A tyrosine on a short helix, with prolines to either side on the folded surface, marks the site where a nanobody (VHH) is modelled against a multi-ubiquitin domain-containing protein from Hyphomicrobiales.

Target sequence: MTNDDKKDGHDKTITIVVNGTPHSVPKNDELTYAEVVTYFDPTYPQHPQTVYSVTYTRGDKPKEGTLSPGGSVKAKDGMDFHVIPTSES

Starting binder sequence: QVQLQESGGGLVQAGGSLRLSCTTSGFTFRIFAILWFRQAPGEEREFVGAISKYSDVTYYADSVKGRFTISRDNAKNTFYLQMNSLKTEDTAVYYCAALTVDYAVGEVLEYWGQGTQVTVSS

Here is the predicted structure of the unmutated complex.
Amino acid sequence: MTNDDKKDGHDKTITIVVNGTPHSVPKNDELTYAEVVTYFDPTYPQHPQTVYSVTYTRGDKPKEGTLSPGGSVKAKDGMDFHVIPTSES
Amino acid sequence: QVQLQESGGGLVQAGGSLRLSCTTSGFTFRIFAILWFRQAPGEEREFVGAISKYSDVTYYADSVKGRFTISRDNAKNTFYLQMNSLKTEDTAVYYCAALTVDYAVGEVLEYWGQGTQVTVSS
């Protein structure tokens, strides 16, 4: 057996969940509000004025919280995001 | 320089099939998704579907679900839109777009292709 390729160092991913759908992201990813919303609604970059409520559990310091527009949170394997459109004109 | 190039458009009869390609080049930063959009004359641009870069998560507009399939070939830096059971309503210019994250500003950046014409005749 050849040695493990270093691909697991390059290609290491973790799984986050967004509204019940698992997504793979790079292990060292910093998840921005915009990226998380885009996993829920891939057209979000076309209407960035729309505001979403983004909450998560199973995070790492803090374990739970809210992700605000312009904010970010460190990705942790198993993070569980809930993205909900808010009332907006 | 970052570029996306669509290809594979053309004229096809209703009920037929067509496969579009989107080839990416020059990217040095992380793409996390590829999207397909279309725009018919006199219409606003319409989302068609998307695929995640790191997983097989795909998204489809209701109007194309069950007829269109998105896939990728990472070795060729190419993403595909397989269009089956085409209808005249599918006539449009089709665009691919790459979504990236610019960590310096924490925003999603979009890069667009030039578009390829698909015409479905009855």
């Amino acid at each position: 057996m050849t040695n493990d390729d270093k691909k697991d160092g390059h290609d290491k991913t973790i799984t986050i969940v967004v509204n019940g759908t698992p997504h793979s992201v790079p292990k060292n990813d910093e998840l921005t509000y915009a990226e998380v919303v885009t996993y829920f609604d891939p057209t979000y970059p076309q209407h960035p004025q729309t505001v979403y409520s983004v909450t998560y559990t199973r995070g790492d310091k803090p374990k739970e919280g809210t992700l605000s527009p312009g904010g970010s949170v460190k990705a942790k394997d198993g993070m569980d995001f809930h993205v909900i459109p808010t009332s907006e004109s | 320089q970052v570029q996306l190039q669509e290809s594979g458009g053309g004229l096809v009869q209703a009920g037929g099939s067509l496969r579009l390609s989107c080839t990416t080049s020059g990217f040095t930063f992380r793409i996390f998704a590829i999207l397909w959009f279309r725009q018919a004359p006199g219409e606003e641009r319409e989302f068609v579907g998307a695929i995640s870069k790191y997983s097989d998560v795909t998204y489809y507009a209701d109007s194309v679900k069950g007829r269109f399939t998105i896939s990728r070939d990472n070795a060729k830096n190419t993403f595909y839109l397989q269009m089956n059971s085409l209808k005249t309503e599918d006539t449009a210019v089709y665009y691919c777009a790459a979504l990236t994250v610019d960590y310096a500003v924490g925003e999603v950046l979009e890069y667009w292709g030039q578009g390829t014409q698909v015409t479905v005749s009855s």

All structures are models, and every statement about binding is a prediction drawn from them rather than a measurement. Numbering runs sequentially along each chain, not by an antibody scheme.

Initially, CDR1 meets target P26, D29, E35, T38 and Y39. CDR2 lies along the target strand from T21 to P26 and reaches Y39 and P42, while CDR3 extends from target D29 to Q46. Each trial mutates the parent, meaning the best binder so far.

## Trial 1: position 59

With Y to W at position 59, predicted binding is much stronger. The CDR2 tyrosine hydrogen-bonds to the backbone of target Y39 and rests on P42. Tryptophan gives up that bond but lies against target H23, Y39 and P42, so broader coverage probably outweighs the loss. This variant becomes the parent.

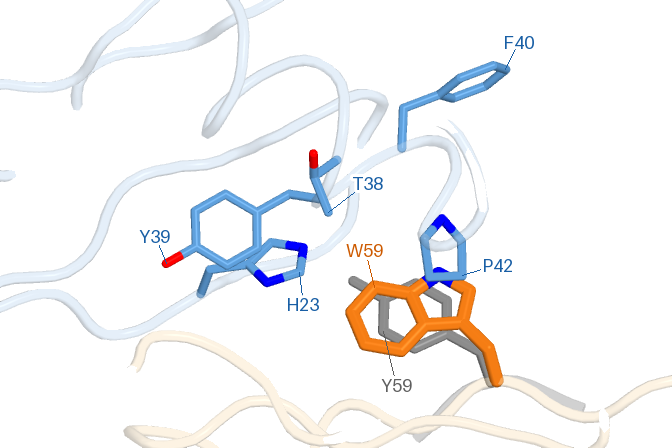
Y to W at position 59, with the old side chain gray, the new one orange and target residues, including H23, Y39 and P42, blue. In every panel, a dashed line is a polar contact in that particular model; the text follows the consensus of the predictions, so the two can differ.

## Trial 2: positions 30 and 108

Combining R to Y at position 30 with V to Y at position 108 decreases predicted affinity. In CDR1, Y30 hydrogen-bonds to target E35 but lacks the arginine's salt bridges to D29 and E35. In CDR3, Y108 adds target Y44, and binder R45 gains a hydrogen bond to target Q46. These gains may not repay the lost charge pairing.

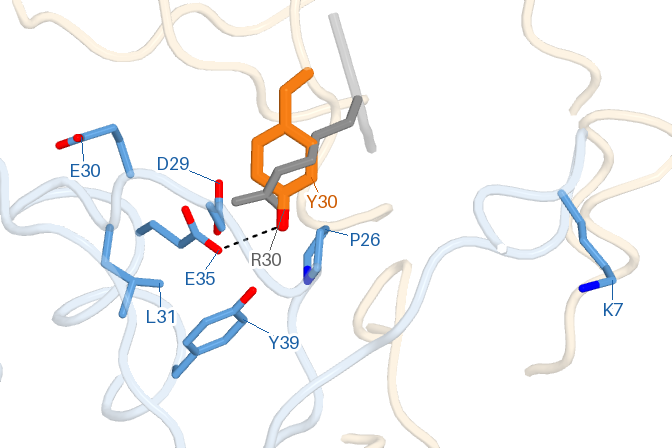
R to Y at position 30, near target P26, D29 and E35.

## Trial 3: positions 99 and 103

The variant with L to I at position 99 and Y to W at position 103 is predicted to bind far more weakly. Binder I99 still meets target P45. Binder W103 contacts target N28 and T32 without the tyrosine's hydrogen bonds to D29 and the E30 backbone, and binder R30 loses its salt bridges. Disruption of this polar network is a plausible cause.

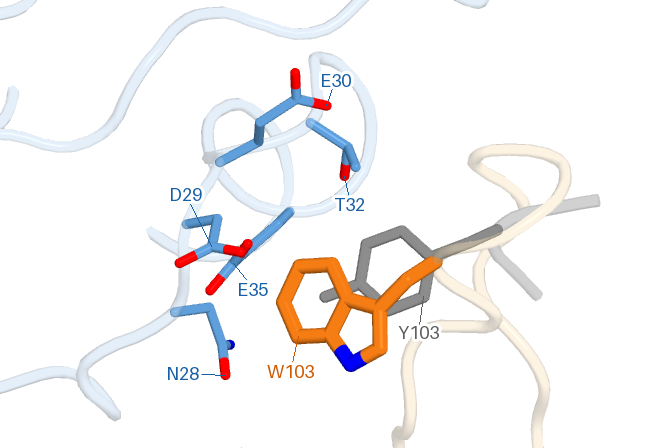
Y to W at position 103, beside target N28, D29, E30 and T32.

## Trial 4: positions 52 and 103

Together, S to T at position 52 and Y to D at position 103 leave predicted affinity about level. Threonine meets target Y39 more fully than serine, whereas aspartate loses the tyrosine's hydrogen bonds and only grazes target E30 and T32. A gain may offset a loss, and the parent stays.

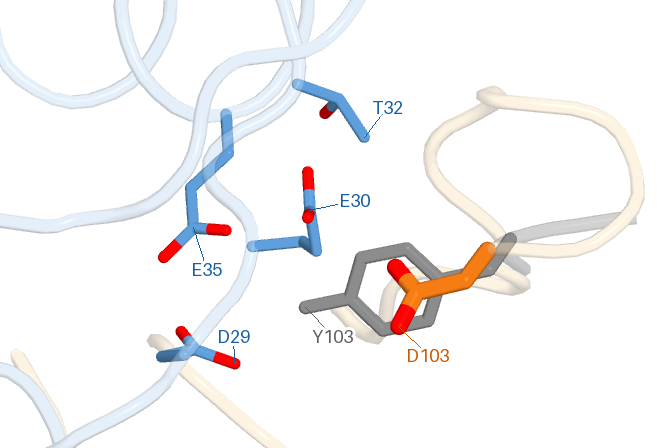
Y to D at position 103, with target D29, E30 and T32.

## Trial 5: positions 54 and 110

Y to S at position 54 with E to M at position 110 is predicted to be severely damaging. In the parent, Y54 covers target S24 and P26, while E110 touches target P45 and hydrogen-bonds to Q46. The variant cannot be placed reliably, so its contacts are unknown.

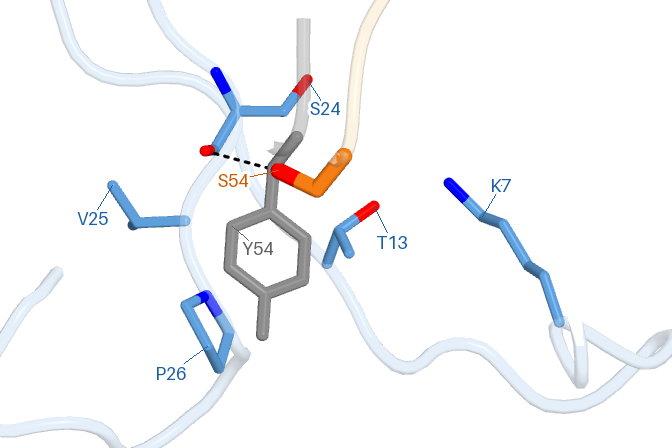
Y to S at position 54, by target S24, V25 and P26.

## Trial 6: positions 32 and 55

After F to Y at position 32 and S to R at position 55, predicted binding is much weaker. The parent's F32 sits against target E35, T38 and Y39, and its S55 against target H23 and S24. Either larger side chain might crowd the interface, but no dependable model of the complex emerges.

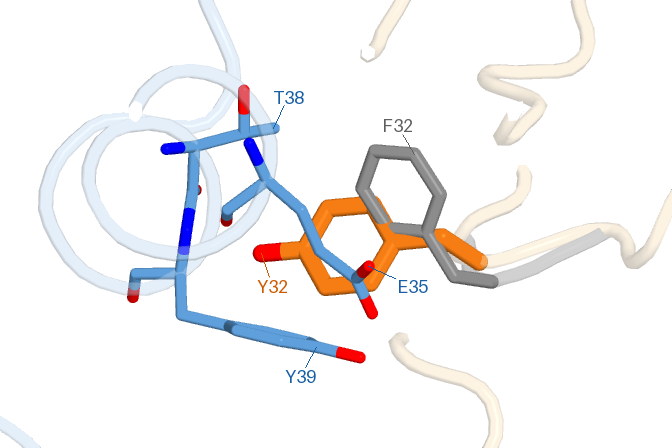
F to Y at position 32, overlaid on the parent's pose, with target E35, T38 and Y39.

## Trial 7: positions 31 and 55

I to E at position 31 plus S to Q at position 55 is predicted to destabilize the complex greatly. Binder I31 has no persistent target contact, and the variant's placement is uncertain. Trial 6 also enlarges S55, suggesting limited room there, although neither trial isolates that mutation.

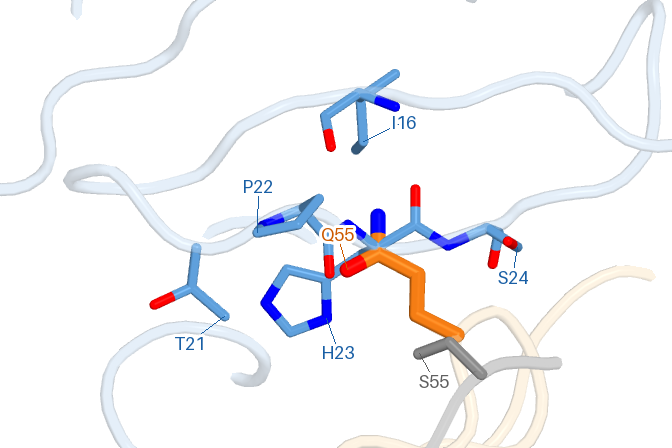
S to Q at position 55, overlaid on the parent's pose, with target P22, H23 and S24.

## Trial 8: positions 29 and 52

With F to D at position 29 and S to M at position 52, predicted affinity increases. Neither residue at binder position 29 holds a steady contact here, but M52 settles against target Y39, probably through its longer reach. Binder Y103 gains hydrogen bonds to target N28 and E35, while binder R30 loses its salt bridges and F32 leaves target E35. The credit cannot be divided, and both mutations carry forward.

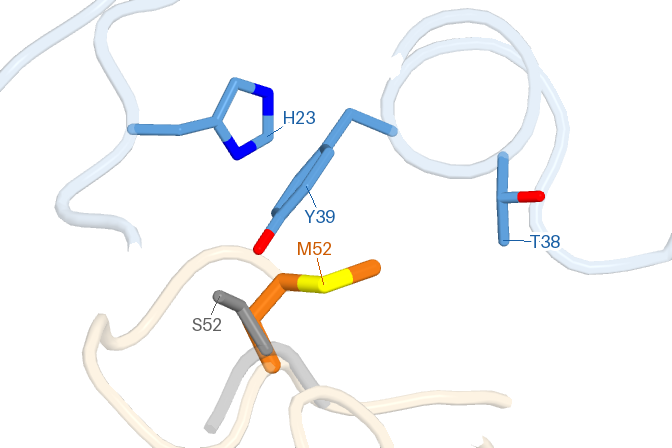
S to M at position 52, facing target H23, T38 and Y39.

## Trial 9: position 50

A to D at position 50 sharply decreases predicted affinity. This CDR2 alanine lies against target P42, and the variant has no reliable bound arrangement. Burying a carboxylate against the nonpolar proline ring is the likely cost.

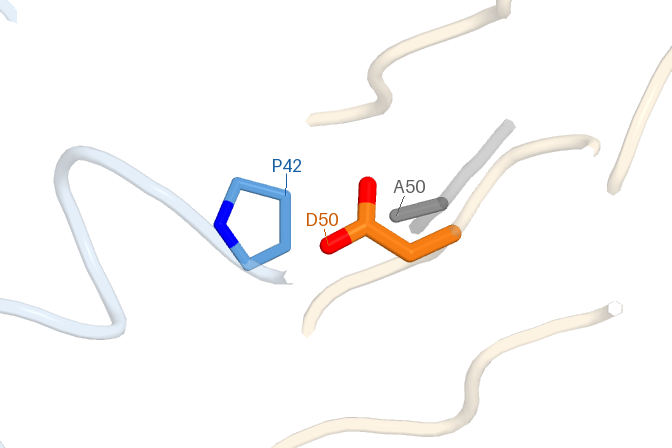
A to D at position 50, next to target P42.

## Trial 10: positions 50 and 59

A binder carrying A to V at position 50 and W to L at position 59 is predicted to bind more weakly. Both positions still contact target P42, and binder S55 gains target S24. Leucine, however, loses tryptophan's contact with target Y39, which may explain the decline.

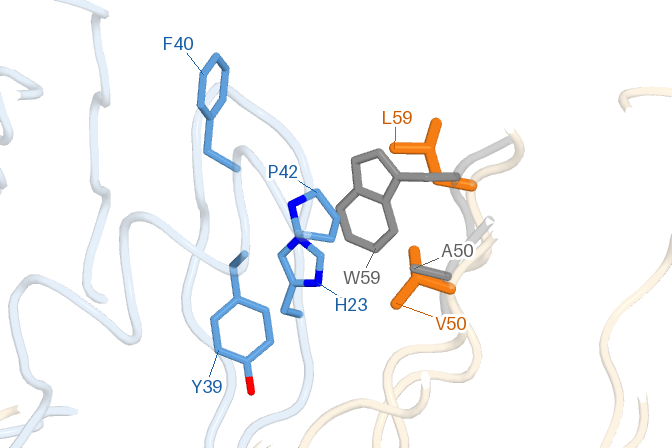
W to L at position 59 and A to V at position 50, with target Y39 and P42.

## Trial 11: position 57

V to H at position 57 is predicted to be tolerated, with essentially no change. Both side chains lie on target T21 and H23, suggesting some latitude in polarity along this strand. The parent keeps valine.

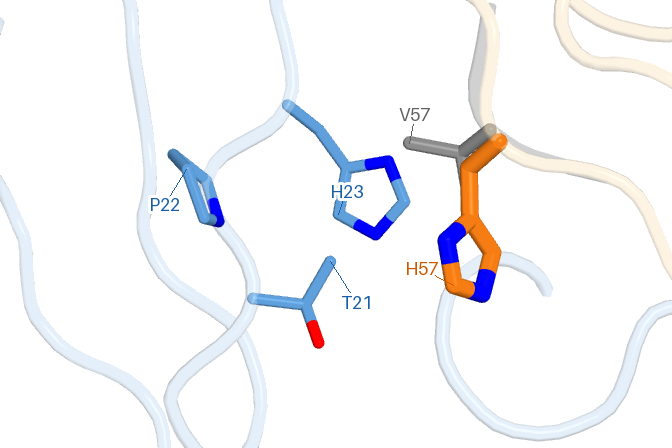
V to H at position 57, along target T21, P22 and H23.

## Trial 12: positions 103 and 107

Y to F at position 103, paired with E to D at position 107, is predicted to destabilize the complex. Phenylalanine still touches target N28 but loses T32 and the hydrogen bonds to N28 and E35. Either acid at position 107 merely brushes target A34, making the missing hydroxyl the likelier cause.

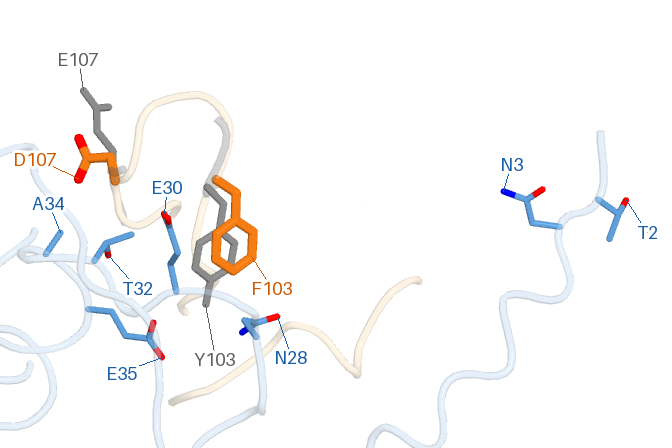
Y to F at position 103 and E to D at position 107, with target N28, T32, A34 and E35.

## Trial 13: positions 59 and 101

For W to M at position 59 with V to M at position 101, predicted binding is weaker. Binder M101 keeps target E35 and adds T32, but binder M59 retains only target P42. As in trial 10, losing the aromatic contact with target Y39 may outweigh gains elsewhere.

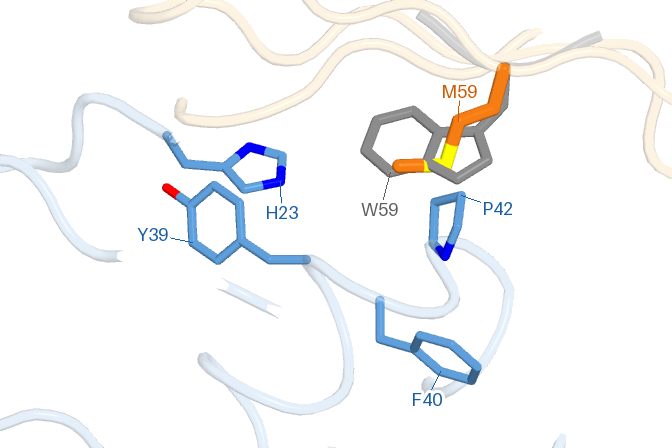
W to M at position 59, near target H23, Y39 and P42.

## Trial 14: positions 59 and 110

W to Y at position 59 together with E to V at position 110 is predicted to be advantageous. Tyrosine restores the hydrogen bond to the target Y39 backbone. Valine gives up the bond to target Q46 and only skims P45 and Q46. Since trial 1 favors tryptophan, the benefit may come from removing the glutamate or from the altered background; the contacts do not settle it. Both mutations enter the parent.

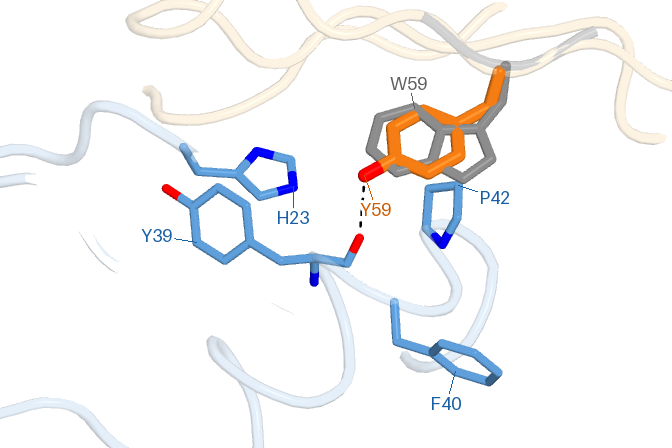
W to Y at position 59, beside target H23, Y39 and P42.

## Trial 15: positions 32 and 54

Following F to I at position 32 and Y to L at position 54, predicted affinity decreases. Binder I32 keeps target Y39 and trades T38 for P26, while binder L54 adds target S24 and V25 to P26. Flat rings may fit better here, even though the replacements touch more residues.

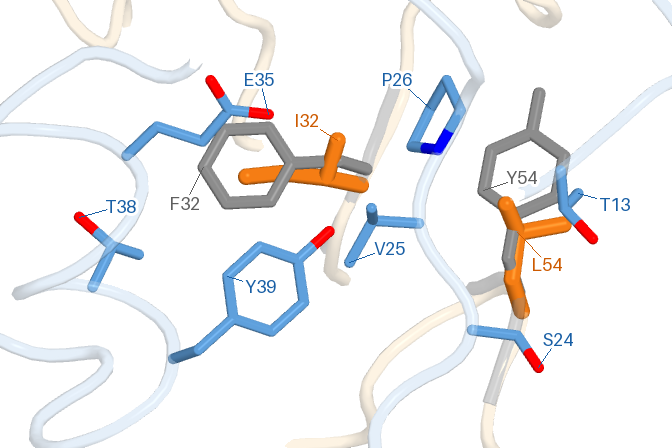
Y to L at position 54 and F to I at position 32, with target S24, P26, T38 and Y39.

## Trial 16: positions 35 and 110

L to M at position 35 and V to Y at position 110 are jointly predicted to be highly damaging. Methionine keeps target P42, and tyrosine meets target P45 more fully than valine. However, binder A50 loses target P42, and binder S55 loses its hydrogen bond and packing with target H23. The new side chains may displace CDR2.

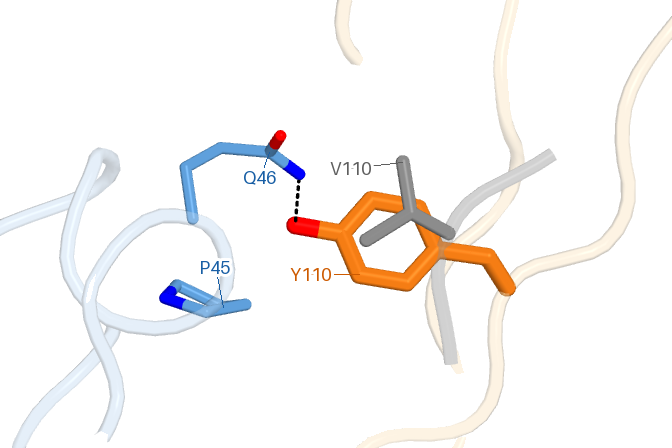
V to Y at position 110, by target P45 and Q46.

## Trial 17: position 54

With Y to F at position 54, predicted binding is about the same. Phenylalanine keeps target P26 and adds S24, so the hydroxyl appears dispensable. The parent is unchanged.

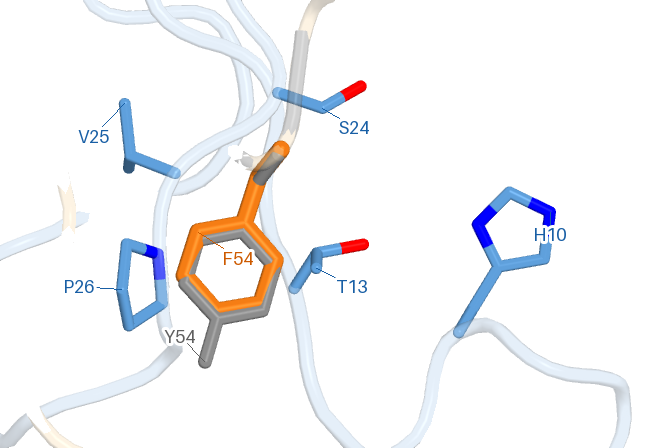
Y to F at position 54, near target S24, V25 and P26.

## Trial 18: position 106

G to I at position 106 weakens predicted binding. Glycine lightly touches target T32 and A34, whereas isoleucine rests on T32, and binder Y54 gains target T13 and S24. These contacts do not explain the decline; CDR3 may need glycine's backbone freedom.

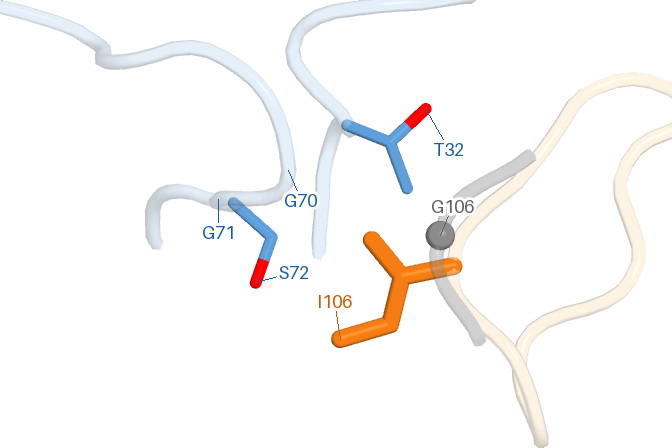
G to I at position 106, with target T32, G70, G71 and S72.

## Trial 19: positions 52 and 101

With M to I at position 52 and V to L at position 101, the nanobody is predicted to bind much more weakly. The positions still meet target Y39 and E35, respectively, but binder Y103 loses its contact with target T32 and its hydrogen bond to E35. Altered side-chain shapes may push that tyrosine out of place.

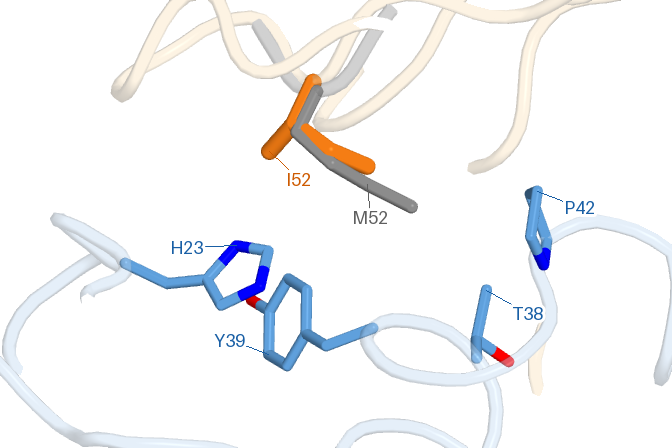
M to I at position 52, facing target H23, T38, Y39 and P42.

## The best design and the target's preferences

The trial 14 variant ranks highest, with a confidently modelled interface and far stronger predicted binding than the start. It carries F to D at position 29, S to M at position 52 and E to V at position 110. In its final model, binder D29 touches target H10.

Final sequence: QVQLQESGGGLVQAGGSLRLSCTTSGFTDRIFAILWFRQAPGEEREFVGAIMKYSDVTYYADSVKGRFTISRDNAKNTFYLQMNSLKTEDTAVYYCAALTVDYAVGEVLVYWGQGTQVTVSS

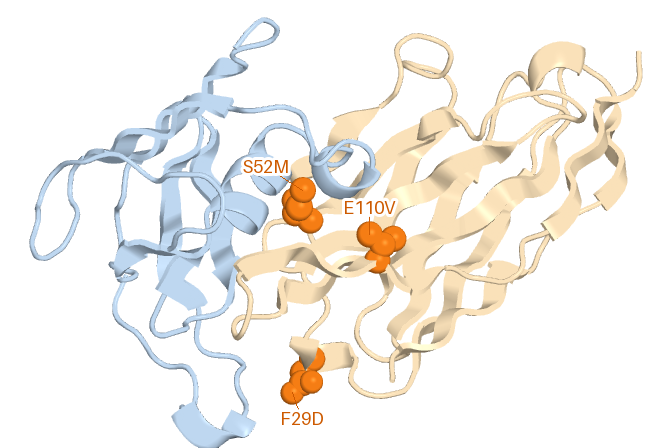
The final complex, with the target pale blue, the binder pale orange and side chains that differ from the start as orange spheres.

The predictions favor a largely nonpolar surface around target Y39 and P42, supplied by binder F32, L35, F47, A50, M52 and an aromatic residue at position 59. Tryptophan is preferred there in the starting background, although the best design has tyrosine. Along the target strand, they favor a ring at binder position 54, a small serine at 55, and valine or histidine at 57. In CDR3, they favor Y103 hydrogen-bonded to target N28 and E35, valine at binder positions 101 and 110, and glycine at 106, with binder L99 and V108 covering target P45.

The clearest mutations to avoid, each predicted to be damaging alone, are aspartate at binder position 50 and isoleucine at 106. Paired mutations also argue, less directly, against long side chains at 55, nonaromatic residues at 54 or 59, bulk at 110, and changes that disturb the hydrogen bonds of binder Y103.